# Changes to a nanobody designed against MraZ

The target is the transcriptional regulator MraZ from Anaerococcus: MFLGEFTHKLDSKNRIMIPSEFRNDLGEEFYITKGPENSLVIYTKDEFERQSLRLDELVNENKKNRAIKRLFFSSTIKTSFDKQGRVLLNKNLRDYAHIESEAMIIGNNLTIEIWDLDLWQEYINEVEVNLSDIMDD

The starting nanobody, numbered sequentially like the target, is: QVQLVESGGGLVQVGGSLRLSCVVSGSDFSESVVGWYRQAPGKRREMVADINSSDNIIYAGSVKGRFTISRDNAKKTSYLQMNNVKPEDTGVYYCRLANRGSYWGQGTQVTVSS

Folding the sequences together gives this model.
């Protein structure tokens, strides 16, 4: 279970600190890929395998399904922490998420997400303004 | 030393147009994310538009379709074309450069009058 918000800076070698609260549950090897709203998503090994099985059930003759599967698997990296709990974000991921300075790292129960700090603040401010409308259903 | 200088602000009538410029010195401009932010009196600074080194663009919903961000790497300059401006576009507009750090300009005032 991943919970909370944590702000960290991208270092000069393009590494970002993963909050110590997340590291034990994340494990030694994990996966990073492109998420919605220009975010990045971190999957544990077990959650990545579950997600991969769900995507493999999509019908390949469907153009939309092929695009989703190709984007997901082609942008995924398998990685691990360094001794200081940092992970390298490659250029493809940084370009997608517009991360070059400060990032917001959030828990989303089964996954972790990494956002550019300013983009996260814009997103969450919009959600909070509309929270009553969102929760009415 | 990284410096960002915004220009092009001023008074503009509702429905009018204005073009803001941000000239950057002392950085690897071509490898940077360039953003425009604004702050109205009594409000938080908010993102308006953002363009990365690969020319991928993000707009705030409130300006999409009316504003256009661009960059010219040869001139180390970003532009914000503001069309069909509204009273709620009034504020101080800041240029941001993100490259191993976050750098901000001093801001340029945009005032939309009826």
């Amino acid at each position: 279970m991943f919970l909370g918000e944590f702000t960290h800076k991208l270092d000069s070698k393009n590494r970002i600190m993963i909050p110590s609260e997340f590291r034990n549950d994340l494990g030694e090897e994990f996966y990073i890929t492109k998420g919605p709203e220009n975010s990045l998503v971190i999957y544990t090994k077990d959650e990545f395998e579950r997600q991969s099985l769900r995507l493999d059930e999509l019908v390949n003759e469907n153009k939309k399904n092929r695009a989703i599967k190709r984007l997901f698997f082609s942008s995924t990296i398998k990685t691990s922490f360094d001794k200081q709990g940092r992970v390298l974000l490659n250029k493809n991921l940084r370009d997608y998420a517009h991360i070059e300075s400060e990032a917001m790292i959030i828990g989303n129960n089964l996954t972790i997400e990494i956002w550019d700090l300013d983009l996260w603040q814009e997103y969450i401010n919009e959600v909070e303004v509309n929270l009553s409308d969102i929760m009415d259903d | 030393q990284v410096q960002l200088v915004e220009s092009g602000g001023g008074l503009v009538q509702v429905g009018g147009s204005l073009r803001l410029s941000c000239v950057v010195s002392g950085s690897d401009f071509s490898e940077s994310v360039v953003g425009w932010y604004r702050q109205a009196p009594g409000k938080r600074r908010e993102m308006v538009a953002d363009i990365n080194s690969s020319d991928n663009i993000i707009y705030a919903g409130s300006v999409k379709g009316r504003f256009t961000i661009s960059r010219d790497n040869a001139k180390k300059t970003s532009y914000l074309q503001m069309n069909n401006v509204k009273p709620e576009d009034t504020g101080v507009y800041y240029c941001r450069l993100a490259n191993r750090g976050s750098y901000w300009g001093q801001g340029t005032q945009v005032t939309v009058s009826s």

All structures and outcomes described here are computed predictions, and none has been checked by experiment.

## Arginine in place of Gly101

With arginine in place of Gly101 in CDR3, the mutant comes out behind the template in the prediction. The template is the best design so far, at this point the starting nanobody, and it remains so until a mutant surpasses it. The glycine only grazes the target's Ser101, and the mutant cannot be placed reliably. A long side chain may lack room here.

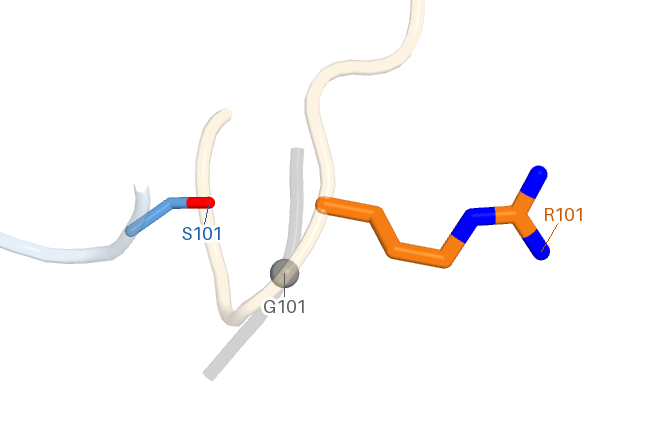
Arginine in place of Gly101 is shown near the target's Ser101, with the old side chain gray, the new one orange and target residues blue. Each close-up shows one of several predicted models, with close polar atoms joined by dashes; the text goes by what most predictions agree on, which may be fewer bonds.

## Tyrosine in place of Ser54

Tyrosine in place of Ser54 in CDR2 lowers the predicted affinity. The serine donates a hydrogen bond to Asp95 on a target helix, whereas the mutant has no dependable binding mode. Tyrosine also carries a hydroxyl, but probably holds it too far out to make the same bond.

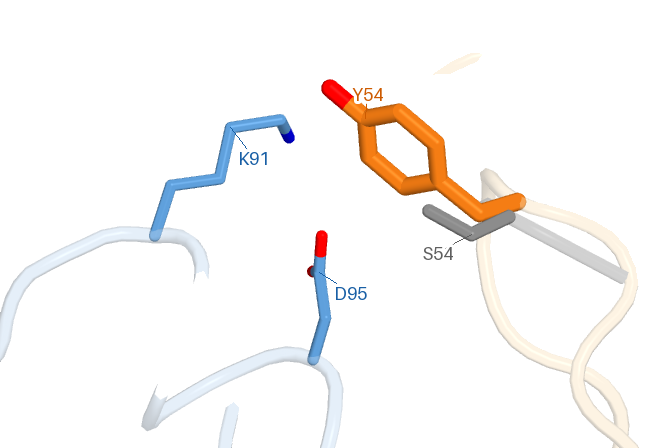
Tyrosine in place of Ser54 is shown with the target's Lys91 and Asp95.

## Leucine in place of Ile57

Leucine in place of Ile57 in CDR2 is predicted to be harmful. The isoleucine lies at the very edge of the target's His98, and with leucine the complex becomes uncertain. So marginal a contact does not explain the result.

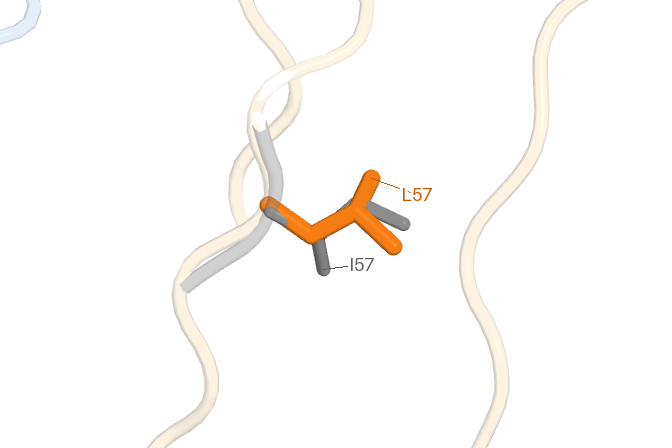
Leucine in place of Ile57 is shown with no target residue near enough to draw.

## Serine in place of Arg100 and isoleucine in place of Gly101

A mutant with serine in place of Arg100 and isoleucine in place of Gly101, both in CDR3, is expected to be a weaker binder. Arg100 rests against the target's Ser12, hydrogen-bonds to that residue's backbone and to Asn14, and pairs backbone to backbone with Glu100. No reliable complex emerges for the mutant. Serine is probably too short to span these loops, although the isoleucine may share the blame.

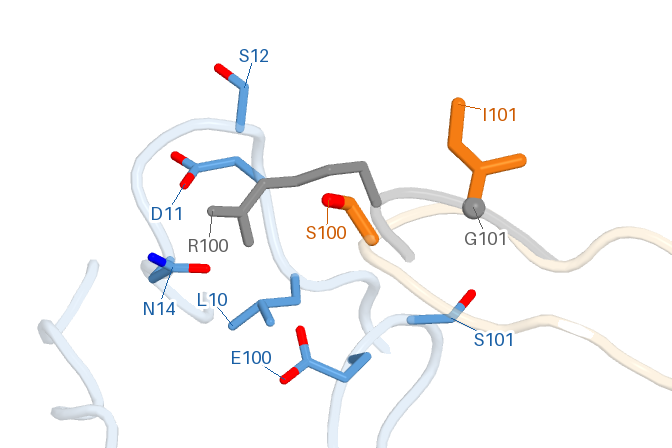
Serine in place of Arg100 and isoleucine in place of Gly101, overlaid on the template's pose, are shown with the target's Ser12, Asn14, Glu100 and Ser101.

## Histidine in place of Asn56 and glutamine in place of Arg96

Predicted affinity is lower with histidine in place of Asn56 in CDR2 and glutamine in place of Arg96 in CDR3. Asn56 only skirts the target's Asp95 and His98, but Arg96 forms salt bridges with Asp116 and Asp118. The mutant's position is unresolved. Losing the positive charge is a plausible cause, though the two changes are not separated.

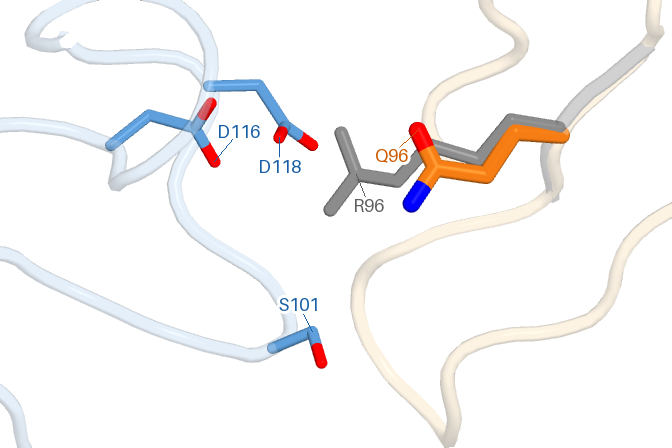
Glutamine in place of Arg96, overlaid on the template's pose, is shown with the target's Asp116 and Asp118.

## Glycine in place of Asn52 and valine in place of Ala98

Glycine in place of Asn52 in CDR2, combined with valine in place of Ala98 in CDR3, falls behind in the prediction. Asn52 hydrogen-bonds to the backbone of the target's Asp95 and leans on His98, while Ala98 brushes Glu100 and Ser101. The mutant finds no convincing fit. Glycine removes a useful side chain and valine may crowd the target loop, so either could be responsible.

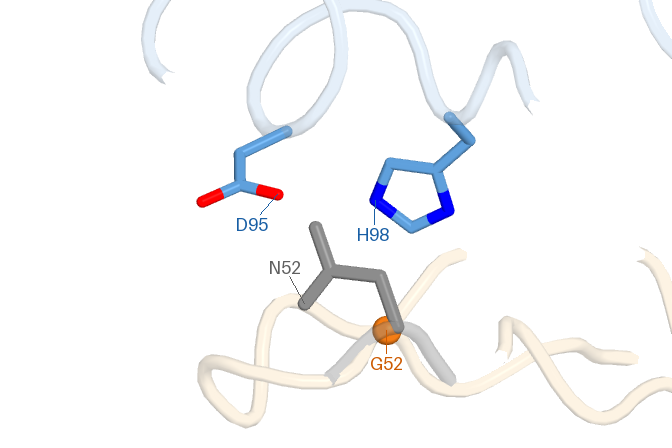
Glycine in place of Asn52, overlaid on the template's pose, is shown with the target's Asp95 and His98.

## Glycine in place of Val33 and proline in place of Ser53

Together, glycine in place of Val33 in CDR1 and proline in place of Ser53 in CDR2 are predicted to be harmful. Val33 sits against the target's His98 and Glu100, and Ser53 lightly touches Lys91 and Asp95. The mutant's placement is doubtful, perhaps because glycine leaves a gap or because proline constrains CDR2.

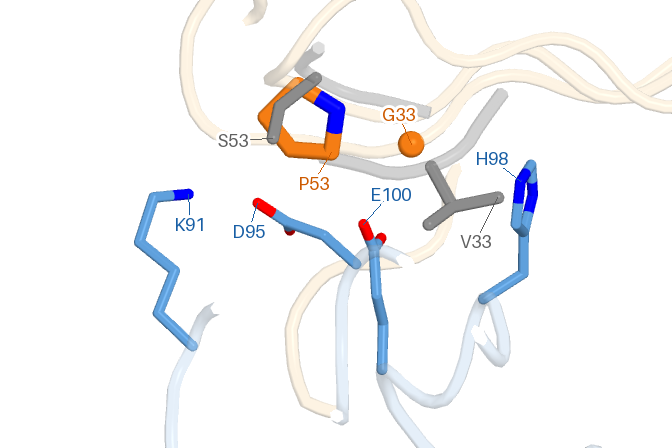
Glycine in place of Val33 and proline in place of Ser53 are shown with the target's Lys91, Asp95, His98 and Glu100.

## Arginine in place of Ile58

Arginine in place of Ile58 in CDR2 gives what is expected to be a weaker binder. The isoleucine nestles against the target's Asn38 and His98, while the mutant yields no trustworthy arrangement. This spot seems to suit a compact nonpolar group better than a long, charged one.

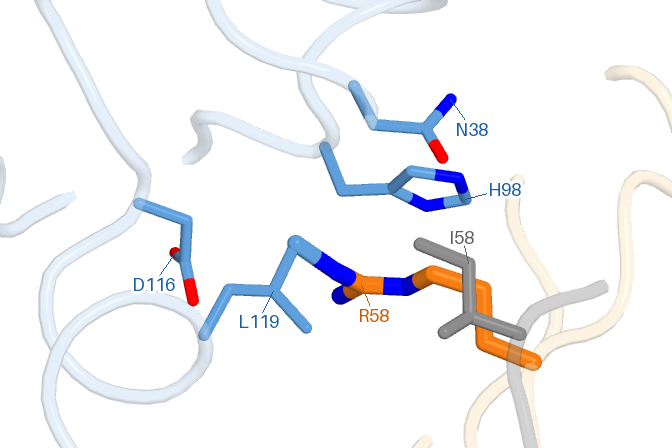
Arginine in place of Ile58 is shown with the target's Asn38, His98, Asp116 and Leu119.

## Lysine in place of Arg100

Lysine in place of Arg100 in CDR3 comes out ahead in the prediction, and this mutant becomes the template. Like arginine, lysine contacts the target's Ser12, hydrogen-bonds to Asn14 and pairs with the backbone of Glu100. It gives up the bond to the Ser12 backbone but gains contact with Asp11 and a salt bridge to Glu100. Its smaller charged tip may fit more readily between these acidic loops.

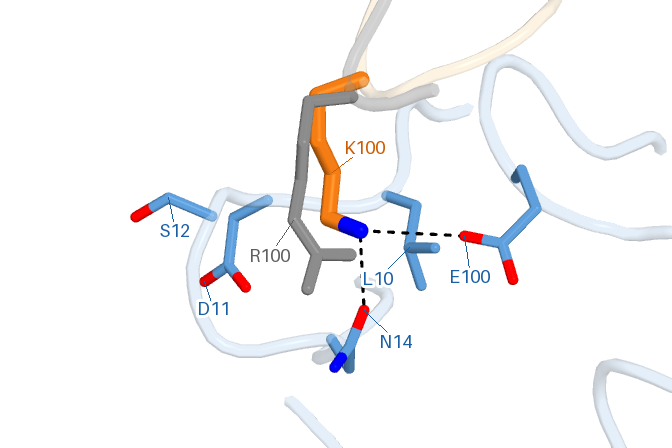
Lysine in place of Arg100 is shown with the target's Asp11, Ser12, Asn14 and Glu100.

## Lysine in place of Arg96

Predicted affinity is higher with lysine in place of Arg96 in CDR3, so this change joins Lys100 in the template. In the preceding template, the arginine lies against the target's Asp118 and forms a salt bridge with it. Lysine keeps the bridge with less close packing, and the binder's Ala98 now meets the target's Glu100. The slimmer side chain may let CDR3 settle closer while preserving the charge pair.

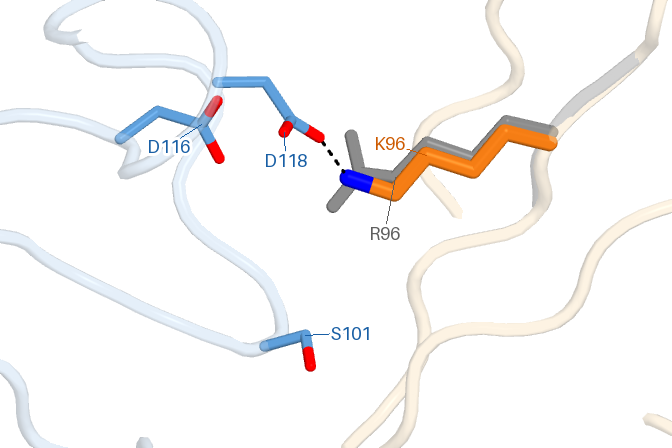
Lysine in place of Arg96 is shown with the target's Ser101, Asp116 and Asp118.

## Glycine in place of Asn52

On its own, glycine in place of Asn52 in CDR2 is predicted to be harmful. The hydrogen bond to the backbone of the target's Asp95 disappears, and contact with His98 becomes faint. The binder's Ser53 and Ser54 make new contacts with Asp95, and Met47 reaches the target's Leu119 as Ile58 leaves it. These adjustments apparently fail to replace the asparagine.

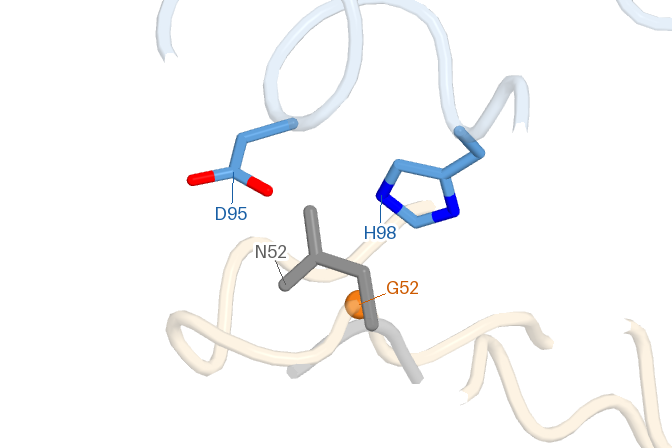
Glycine in place of Asn52 is shown with the target's Asp95 and His98.

## Phenylalanine in place of Asn52

Phenylalanine in place of Asn52 in CDR2 falls far behind in the prediction. The ring cannot donate asparagine's hydrogen bond to the target's Asp95 backbone and may be too bulky beside His98; no credible complex is found. Taken with the glycine result, this suggests a need for a modestly sized polar side chain.

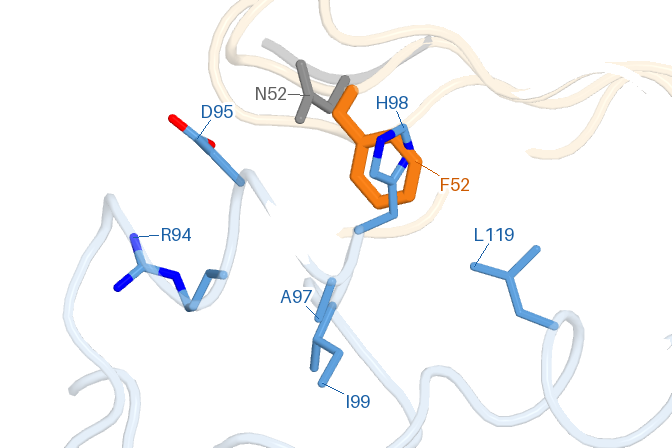
Phenylalanine in place of Asn52, overlaid on the template's pose, is shown with the target's Arg94, Asp95, His98 and Ile99.

## Leucine in place of Lys96

With leucine in place of Lys96 in CDR3, predicted affinity is much lower. Leucine cannot form the lysine's salt bridge to the target's Asp118, and the binding mode becomes uncertain. A nonpolar group probably leaves that carboxylate without a suitable partner.

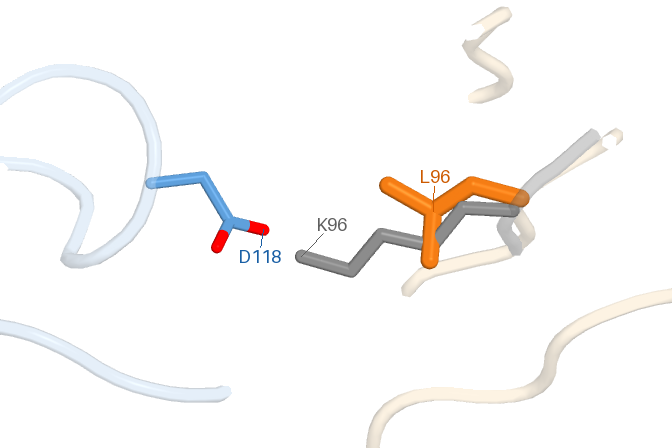
Leucine in place of Lys96, overlaid on the template's pose, is shown with the target's Asp118.

## Tyrosine in place of Glu31

Tyrosine in place of Glu31 in CDR1 is expected to make a far weaker binder. The glutamate has only glancing contact with the target's Lys91 and Glu100, yet the mutant cannot be positioned with confidence. Attraction to Lys91 may matter, but the contacts alone do not account for so large an effect.

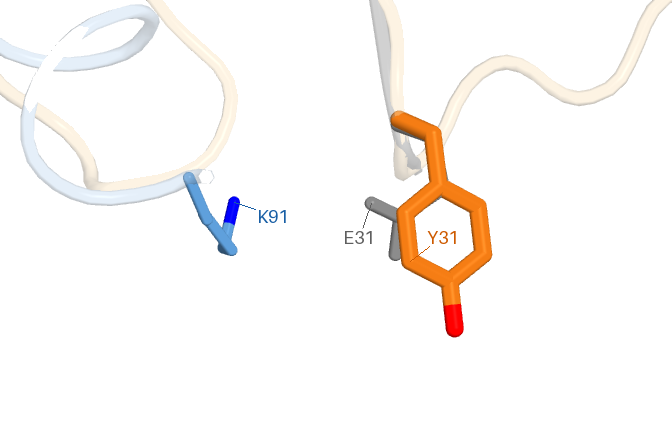
Tyrosine in place of Glu31, overlaid on the template's pose, is shown with the target's Lys91.

## Asparagine in place of Lys96

Asparagine in place of Lys96 in CDR3 comes out behind in the prediction. The salt bridge to the target's Asp118 is lost, the nanobody adopts a different pose, and the asparagine has no consistent partner. Polarity alone appears insufficient here, and reach and positive charge both seem to count.

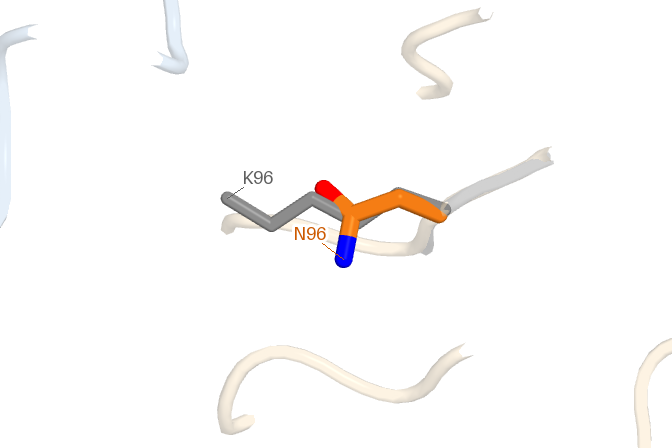
Asparagine in place of Lys96 is shown with the template overlaid on the mutant's pose and no target residue near enough to draw.

## Glutamine in place of Asn56 and threonine in place of Ser102

Glutamine in place of Asn56 in CDR2, together with threonine in place of Ser102 in CDR3, is predicted to be helpful, and both enter the template. Glutamine remains peripheral, adding the target's Tyr96 to light contacts with Asp95 and His98. Threonine retains the serine's hydrogen bonds to the target's Ser101 and Glu102, and the binder's Lys100 gains a backbone hydrogen bond to Ser101. The branched threonine may steady CDR3, but neither change can be credited alone.

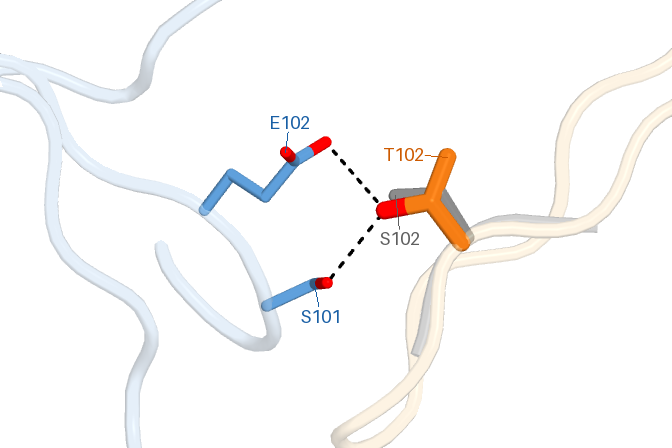
Threonine in place of Ser102 is shown with the target's Ser101 and Glu102.

## Leucine in place of Gln56 and arginine in place of Lys96

Predicted affinity drops with leucine in place of Gln56 in CDR2 and arginine in place of Lys96 in CDR3, so the template keeps glutamine and lysine. Leucine makes firmer contact with the target's Asp95, and arginine bridges Asp116 as well as Asp118. The binder's Arg44 and Met47 also gain contacts, with the target's Asn125 and Leu119 respectively.

Within CDR3, however, Ala98 parts from the target's Glu100, Lys100 loses its backbone bond to Ser101, and Thr102 trades its bond to Glu102 for a backbone bond to Ser101. This fits the earlier preference for lysine at position 96, although a nonpolar leucine against an aspartate could also contribute.

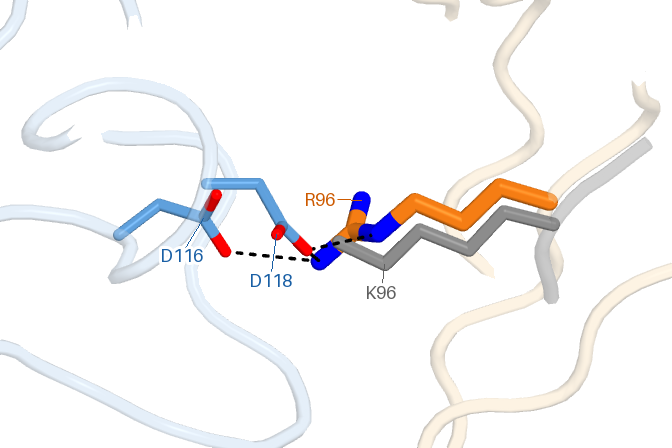
Arginine in place of Lys96 is shown with the target's Asp116 and Asp118.

## Arginine in place of Glu31

Arginine in place of Glu31 in CDR1 is predicted to be very harmful. The glutamate's light contacts with the target's Lys91 and Glu100 give way to an ill-defined complex. Repulsion from Lys91 is possible, but neutral tyrosine also fares very poorly, so lost negative charge or added bulk is a likelier common cause.

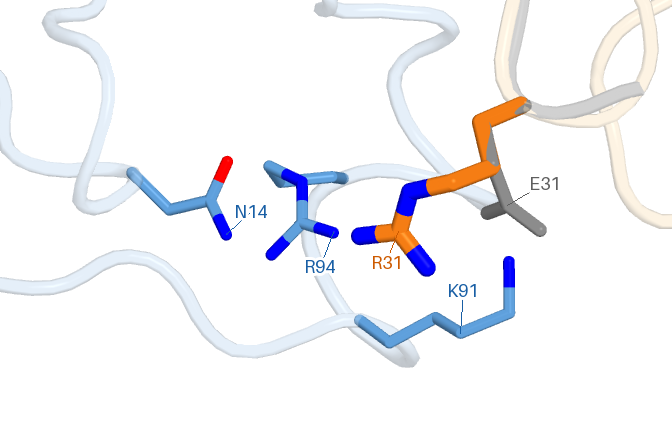
Arginine in place of Glu31, overlaid on the template's pose, is shown with the target's Asn14, Lys91 and Arg94.

## The final design and what MraZ asks of a binder

The best design carries glutamine in place of Asn56, lysine in place of both Arg96 and Arg100, and threonine in place of Ser102. It is expected to be a far stronger binder than the starting nanobody, and its interface is modelled with confidence.

Its sequence is: QVQLVESGGGLVQVGGSLRLSCVVSGSDFSESVVGWYRQAPGKRREMVADINSSDQIIYAGSVKGRFTISRDNAKKTSYLQMNNVKPEDTGVYYCKLANKGTYWGQGTQVTVSS

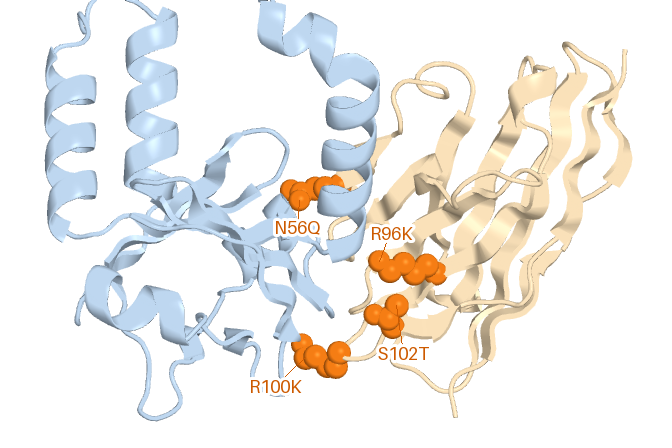
The final complex is shown with the target pale blue, the binder pale orange and the changed side chains as orange spheres.

In CDR3, the predictions favor lysine over arginine at two positions: Lys96, facing the target's Asp118, and Lys100, between its Asp11, Ser12, Asn14 and Glu100. Beside them, a small Ala98 meets the target's Glu100, and the hydroxyl-bearing Thr102 bonds to its Ser101 and Glu102.

Around the target's Lys91, Asp95 and His98, the favored designs keep short polar side chains at binder positions 50 and 52 to 54, flanked by nonpolar Val33 and Ile58. The framework's Tyr37, Arg44 and Met47 extend the interface along the target's Asp118, Asn125 and Glu122. The binder's Glu46 lies near the like charge of Glu122, but no mutant probes it.

The predictions argue against uncharged residues at binder position 96, aromatic rings at 52 or 54, glycine at 52, and arginine at 58 or 101. They also favor leaving Glu31 and Ile57 in place, even though both make little contact with the target.